# Mutations in a nanobody designed against PHLDB1

The target was human Pleckstrin homology-like domain family B member 1 (PHLDB1).

Target sequence: SKVCRGYLVKMGGKIKSWKKRWFVFDRLKRTLSYYVDKHETKLKGVIYFQAIEEVYYDHLRSAAKKRFFRFTMVTESPNPALTFCVKTHDRLYYMVAPSAEAMRIWMDVIVTGAE

Starting nanobody, numbered sequentially along the chain: EVQLVESGGGLVQPGGSLRLSCAASGFTFDDYYMSWVRQAPGKGLEWIGRIYSGGSTSYNPSLKSLVTISRDNSKNTLYLQMNSLRAEDTATYYCAREYYFKRTDSSGKTTYYMDVWGQGTTVTVSS

Predicted starting complex, target first:
Amino acid sequence: SKVCRGYLVKMGGKIKSWKKRWFVFDRLKRTLSYYVDKHETKLKGVIYFQAIEEVYYDHLRSAAKKRFFRFTMVTESPNPALTFCVKTHDRLYYMVAPSAEAMRIWMDVIVTGAE
Amino acid sequence: EVQLVESGGGLVQPGGSLRLSCAASGFTFDDYYMSWVRQAPGKGLEWIGRIYSGGSTSYNPSLKSLVTISRDNSKNTLYLQMNSLRAEDTATYYCAREYYFKRTDSSGKTTYYMDVWGQGTTVTVSS
């Protein structure tokens, strides 16, 4: 898919709380952007595809925990089974999807976009 | 115990078609990426393609016209459909489990970690 849109709950950057954001994946622009809401009028952040270093399911992280202890310490998602993670060089994003199917779709588009 | 078991190999004539299966057990199949890899006699490993946890696929460009990878999460099974088979497609075919995306070098190239492999199933293409 060229574009994928939807709400995900993410951990905030400065204030560490779970926030609902409207995410827009755009394969042509090569960005994963997020907004306050579905009206896409207030941009809160942009993740460029080339900045993405790792993408993984939160509950599968234990096999990789020995490599990056610091960013594996954040395991207290409100729903770990529906959480996936995107690591850039300066931040680890935690996103909670509304369903397992939605989680897998977001993982597919993000991973294939970042390749 | 985590296990992958390939099946469906055998003798097939040139130009024929074959579907291989990979039965998975002991893990949450739906959450993993899966790959097919083959090894011709006396040759190295050749990556065929990957199916992602949500069903998207990526293929080795040299093979993309000949193969289709699919999965049935309700049956914990991965499939490889091969068409128009040639003698050079004679090989042992393996399925492999992958679980995350990681960028591993300064050029930005992407790698995946294959942590569980099946024992393989042999396909022989001969008249």

All structures and outcomes below came from computational prediction, and none was measured in an assay.

## 1. S56T/Y99L

In the binder's CDR2, S56 lay against target D108 and hydrogen-bonded to it through backbone and side chain. In CDR3, Y99 grazed target L60 and A63. Predicted affinity was retained, and the starting design remained the parent sequence. T56 kept the same contacts, consistent with its conserved hydroxyl, while L99 found no steady partner.

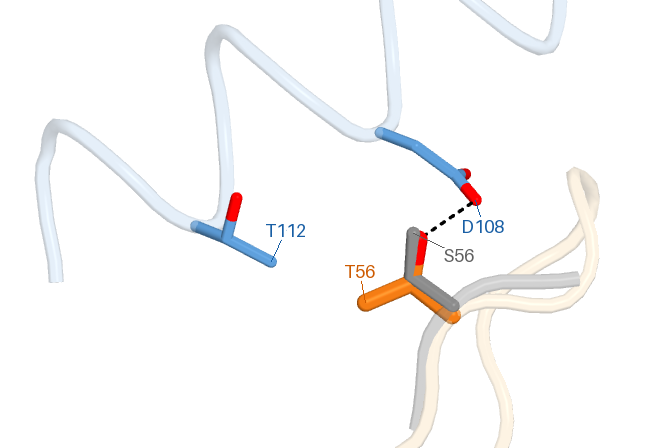
S56T beside target D108 and T112, with the old side chain gray, the new one orange and target residues blue. These views use one predicted model apiece and draw its polar contacts as dashes; the text goes by what most predictions agree on, which may be fewer bonds.

## 2. Y100W/F101L

Binder Y100 rested on target Y56. Its CDR3 neighbor F101 paired backbones with target V55 and packed against target E54, V55, V111, A114 and E115. For this binder, the mutations were predicted to hinder binding, and they were dropped. No reliable bound structure emerged. Leucine may have filled the space between target strand and helix less well than phenylalanine, although its effect was not isolated.

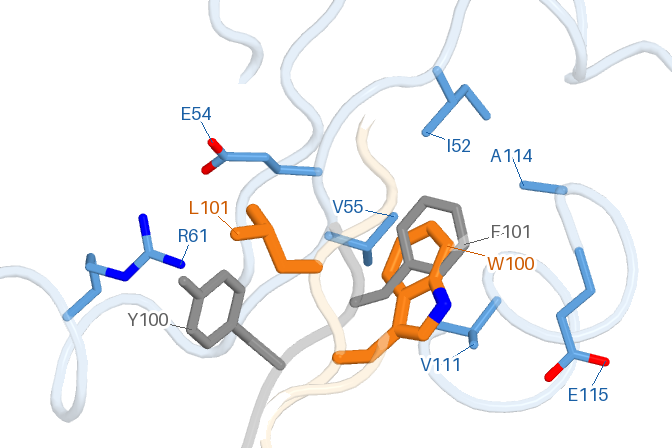
Y100W/F101L near target E54, V55, V111, A114 and E115.

## 3. Y99L/Y100W

Binder Y99 had brushed target L60 and A63, and Y100 had leaned on target Y56. Computed binding was essentially unchanged, so the parent sequence stood. Neither new residue held a steady contact, and binder Y112 lost its packing on target V111. Both mutated tyrosines seemed dispensable, making F101L the likelier liability in design 2.

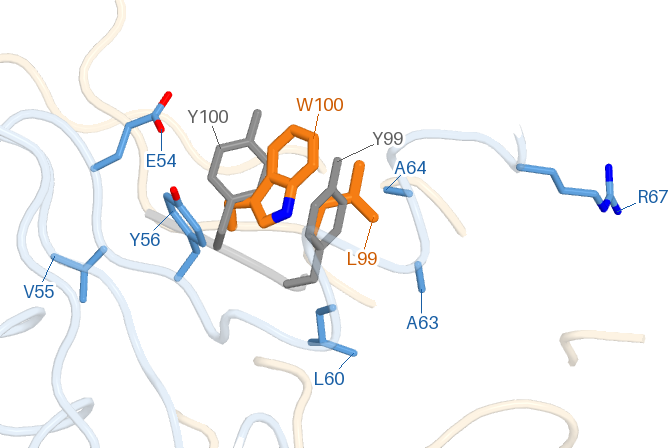
Y99L/Y100W near target Y56, L60 and A63.

## 4. Y99W

Tryptophan replaced binder Y99, which only skimmed target L60 and A63. The design was predicted to perform like the parent sequence and was not kept. W99 packed against target Y56, L60, R61 and A64, while binder Y33 lost contact with target V111. The gain and loss may have offset each other.

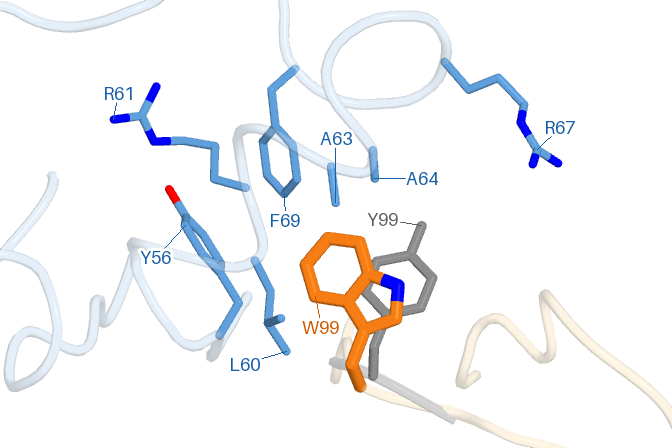
Y99W among target Y56, L60, R61 and A64.

## 5. D30E/Y99L

Binder D30, in CDR1, packed against target R104 and formed a salt bridge with it, whereas Y99 scarcely reached the target. The variant's predicted affinity was lower than that of the parent sequence, and it was discarded. Its placement on the target was uncertain. Since designs containing Y99L had been tolerated, the extra length of glutamate was the more plausible cause.

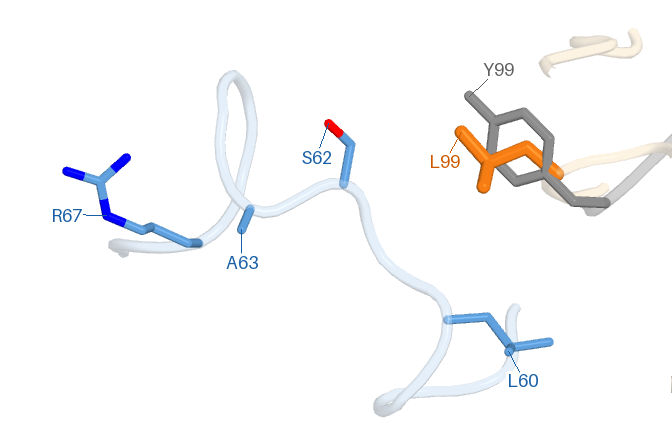
Y99L near target L60, S62, A63 and R67.

## 6. Y33F/Y99L

Binder Y33, in CDR1, touched V111 on the target helix, and Y99 lay at the fringe by target L60 and A63. Predicted affinity improved, and this design became the parent sequence. F33 reached target M107 as well as V111, while L99 made no lasting contact. Removing the hydroxyl probably suited this nonpolar patch, though Y33F was not tried alone.

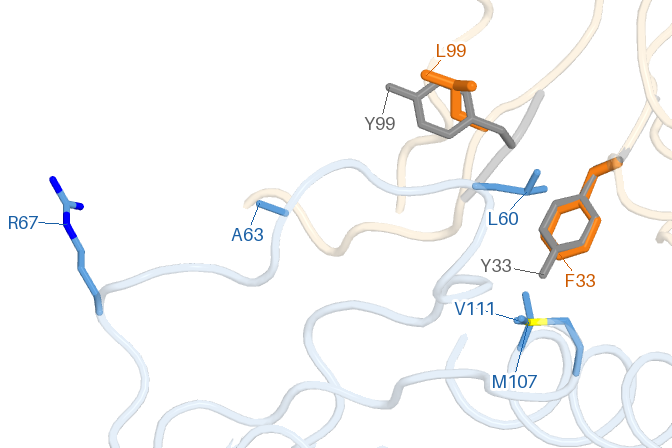
Y33F/Y99L with target L60, A63, M107 and V111.

## 7. F33Y/E98D

Binder F33 covered target M107 and V111, and E98 in CDR3 had no stable target partner. The pair was predicted to hinder binding severely and was rejected. No dependable arrangement was obtained. Restoring the hydroxyl may have undone the preceding gain, but shortening residue 98 could also have disturbed the loop.

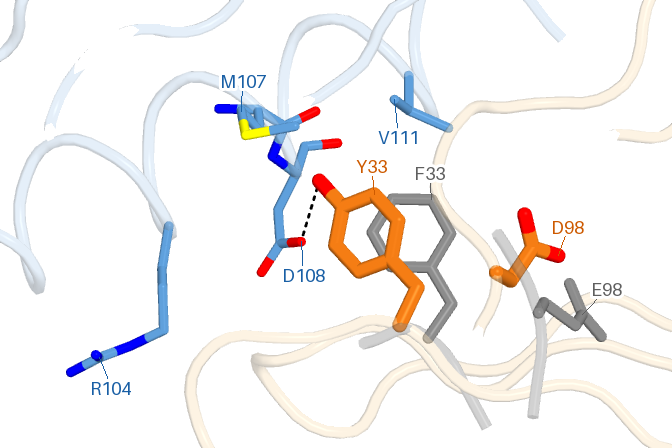
F33Y/E98D near target R104, M107, D108 and V111.

## 8. F33Y/E98G

Binder F33, on target M107 and V111, again became tyrosine, while the noncontacting E98 became glycine. Modelled binding was greatly weakened, and the parent sequence stood. The complex could not be modelled with confidence. Glycine might have loosened CDR3, compounding any cost of the hydroxyl.

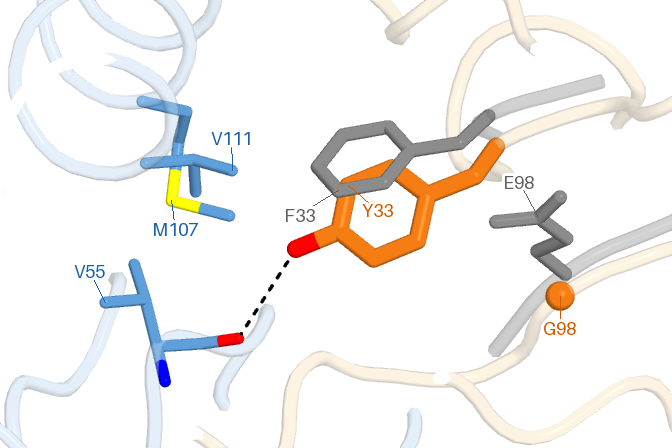
F33Y/E98G near target V55, M107 and V111.

## 9. F33Y/R103K

The same reversion accompanied a mutation of binder R103. This CDR3 arginine hydrogen-bonded to the backbone of target F49, I52 and A114, and both packed and paired backbones with target E53. The design was predicted to underperform the parent sequence by a wide margin and was set aside. Its contacts could not be assigned. Lysine keeps the charge but lacks arginine's spread of hydrogen-bond donors, a possible cost alongside F33Y.

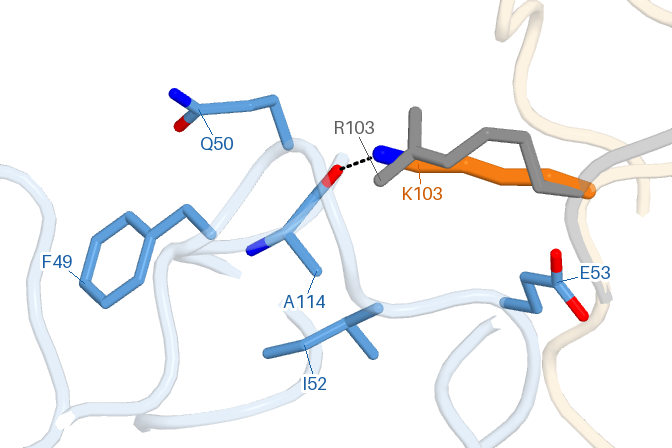
R103K with target F49, I52, E53 and A114.

## 10. F33Y/F101W

Binder F33 and F101 shared target V111, with F101 also spanning target E53 to V55, A114 and E115. Predicted affinity was far lower, and neither mutation was kept. No trustworthy binding geometry resulted. Tryptophan may have been too bulky at 101, although F33Y confounded the comparison.

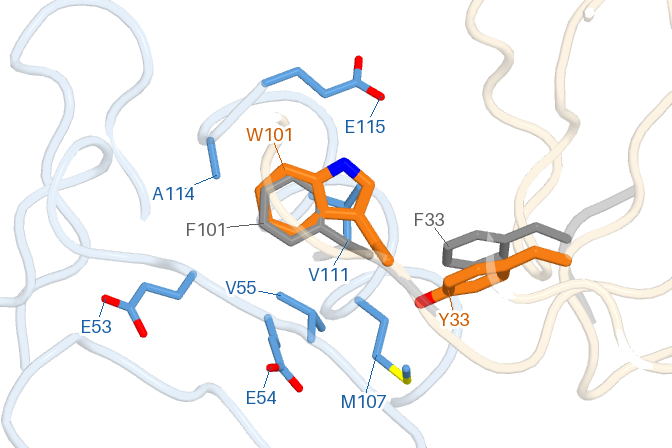
F33Y/F101W amid target V55, M107, V111, A114 and E115.

## 11. F33Y/Y100V

In the parent sequence, F33 met target M107 and V111, and Y100 met target Y56 and R61. Predicted affinity diminished sharply, and the design was abandoned. The binder's position was unresolved. Valine may have been too short to reach those partners, but F33Y, common to designs 7 through 11, was the recurring suspect.

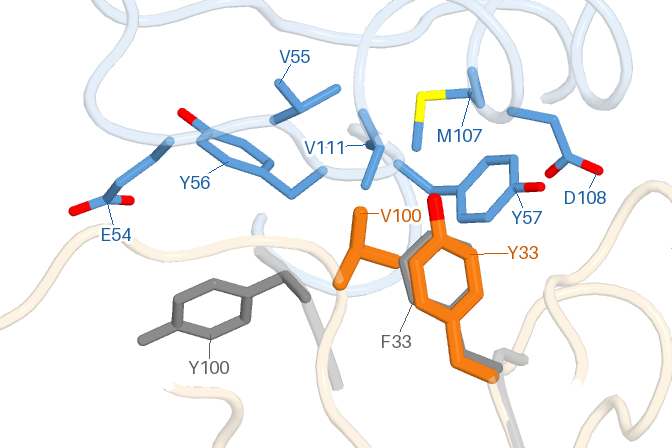
F33Y/Y100V near target Y56, M107 and V111.

## 12. D31L/F33W/E98D

Binder D31, in CDR1, touched target Y57, hydrogen-bonded to target H59 and formed a salt bridge with target R104. F33 sat on target M107 and V111, and E98 lacked a steady contact. Together the mutations were predicted to help binding, and all were carried forward.

L31 packed on target M103, and its backbone bonded to target Y57. W33 spread across target V55, Y57, M107 and V111, with hydrogen bonds to target Y57 and D108, while D98 grazed target Y57. Binder Y32 shifted from target L60 to Y57 and H59, and binder R50 lost its salt bridge to target E115. The indole plausibly offered both a broader nonpolar face and a well-placed donor, though credit could not be divided. E98D was evidently tolerable in this setting.

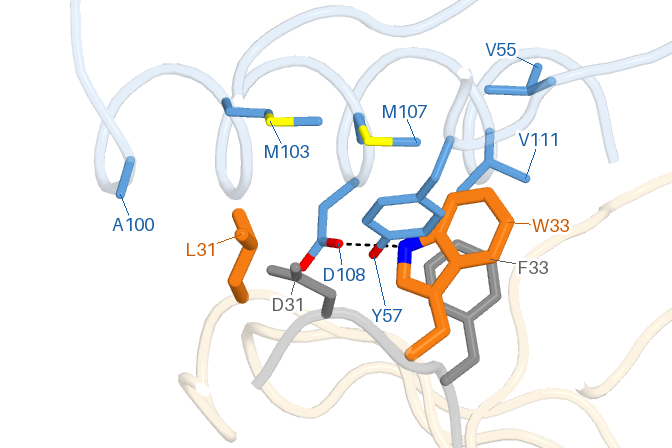
D31L/F33W against target V55, Y57, M103, M107, D108 and V111.

## 13. G54R/L99I/Y100K/S107T/T111K

Binder G54, in CDR2, bonded through its backbone to target D108. L99 now paired backbones with target Y57 and touched target Y57 and L60. Y100 packed on target E54 and Y56, hydrogen-bonding to the former, while binder S107 and T111 had no steady partners. Computed binding improved, giving a new parent sequence.

R54 kept the backbone bond and added packing on target I105 and D108, and I99 preserved the backbone pairing. K100 formed a salt bridge with target E54, and binder R50 regained its bridge to target E115. Binder T107 and K111 stayed unengaged. Added positive charge probably complemented this acidic surface, but no mutation was isolated.

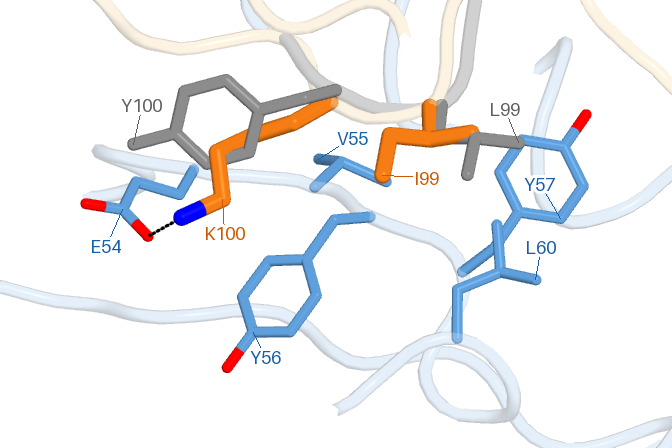
L99I/Y100K alongside target E54, Y56, Y57 and L60.

## 14. R54G/K102I/T104N/D105P/K111T

Binder R54 lay on target I105 and D108, and K102 formed a salt bridge with target E54. Binder T104, D105 and K111, also in CDR3, made no persistent contact. The design was predicted to outperform the parent sequence slightly and replaced it.

G54 retained the backbone bond to target D108, which gained contacts from binder Y52 and S53. I102 and P105 only brushed target E53, and binder N104 and T111 remained free. With a salt bridge lost, the contacts did not clearly explain the small gain.

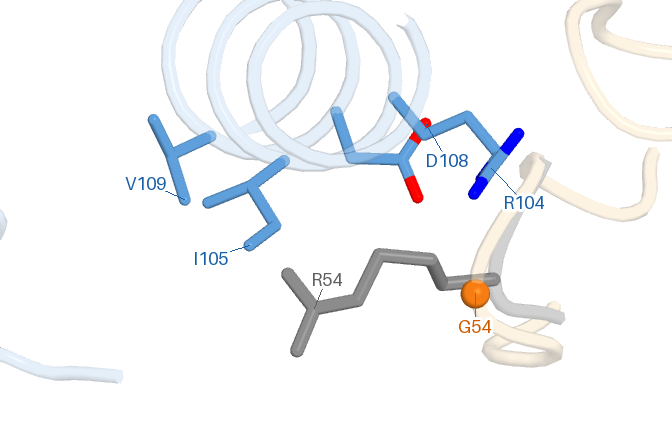
R54G near target R104, I105 and D108.

## 15. S58N

Binder S58, in CDR2, had no regular contact with the target. The variant's predicted affinity was similar, and the parent sequence was kept. N58 just reached target E115, apparently too lightly to matter.

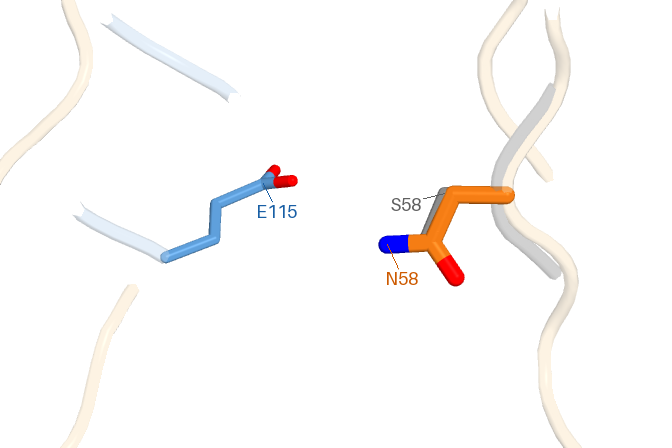
S58N beside target E115.

## 16. S53T/G54S/S58N

Binder S53 packed on target R104 and hydrogen-bonded to target D108, as did the backbone of G54, while S58 was unengaged. Predicted affinity improved slightly, and the design became the parent sequence.

T53 kept serine's contacts, adding packing on target D108 and a hydrogen bond to the backbone of target R104. S54 maintained the backbone bond, and N58 skimmed target E115. Threonine's methyl group may have seated the hydroxyl more snugly. S58N alone had been neutral, but the other two mutations were not separated.

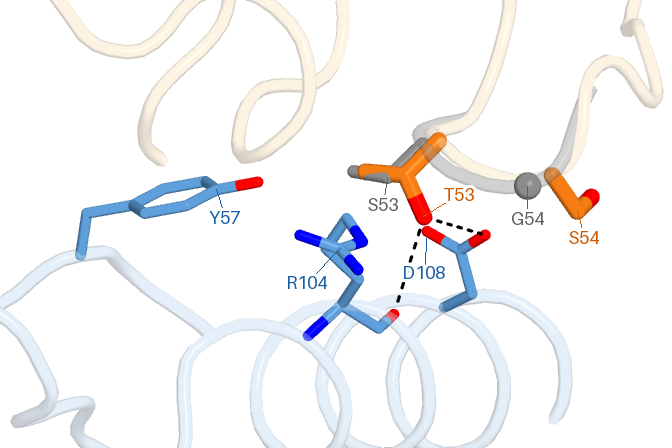
S53T/G54S with target Y57, R104 and D108.

## 17. T53K

Binder T53 hydrogen-bonded to target D108 and the backbone of target R104. Lysine was predicted to hinder binding and was not adopted. K53 packed on target R104, M107 and D108 but lost the side-chain hydrogen bonds and formed no salt bridge. Binder L31 also lost its hold on target Y57 and M103. The site appeared to suit a small hydroxyl better than a long cation.

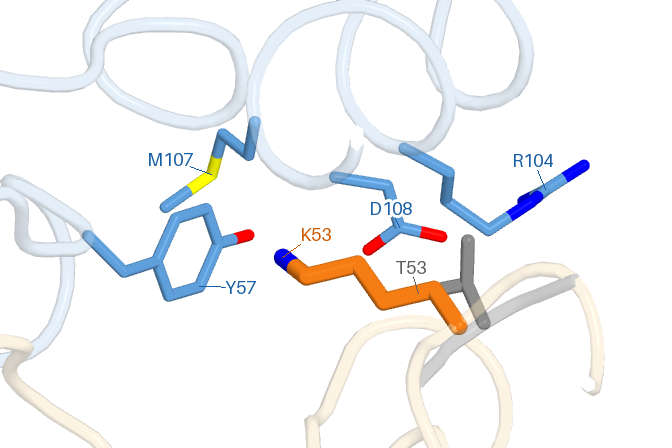
T53K among target Y57, R104, M107 and D108.

## 18. S54R

Binder S54 engaged target D108 through its backbone. Computed binding was about the same, and the parent sequence stood. R54 gained a salt bridge to target D108 and packing on target R104 and I105, but binder D30 lost its bridge to target R104. One ion pair seemed to have been traded for another.

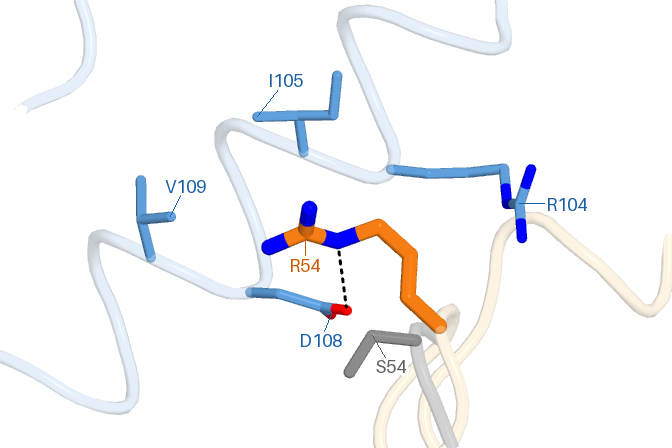
S54R near target R104, I105 and D108.

## What the predictions favored

Design 16 was the best overall, with a confidently modelled interface and predicted binding far better than at the start.

Final sequence: EVQLVESGGGLVQPGGSLRLSCAASGFTFDLYWMSWVRQAPGKGLEWIGRIYTSGSTNYNPSLKSLVTISRDNSKNTLYLQMNSLRAEDTATYYCARDIKFIRNPSTGKTTYYMDVWGQGTTVTVSS

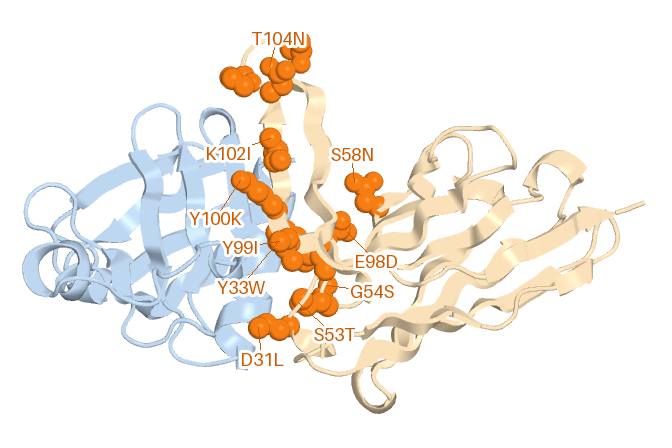
The whole final complex, with the target pale blue, the binder pale orange and side chains that differ from the start as orange spheres.

The predictions favored aromatic residues spanning the target's strand and helix: binder W33 over target V55, Y57, M107 and V111, and binder F101 between target V55 and V111, with L31 on target M103 nearby. Binder residues 99, 101 and 103 paired backbones with the target strand, while arginine at 103 supplied further hydrogen bonds. Around this core, the best design placed a small hydroxyl residue at binder position 53 against target D108, lysine at 100 by target E54, aspartate at 30 by target R104, and tyrosines at 52 and 112 by target V111 and E115.

Binder positions 54, 58 and 99 tolerated different side chains, and extra contacts there did not by themselves raise predicted affinity. The predictions disfavored lysine at 53 and, with less certainty because the mutations came in pairs, a return to tyrosine at 33, glutamate at 30 and replacement of F101 or R103.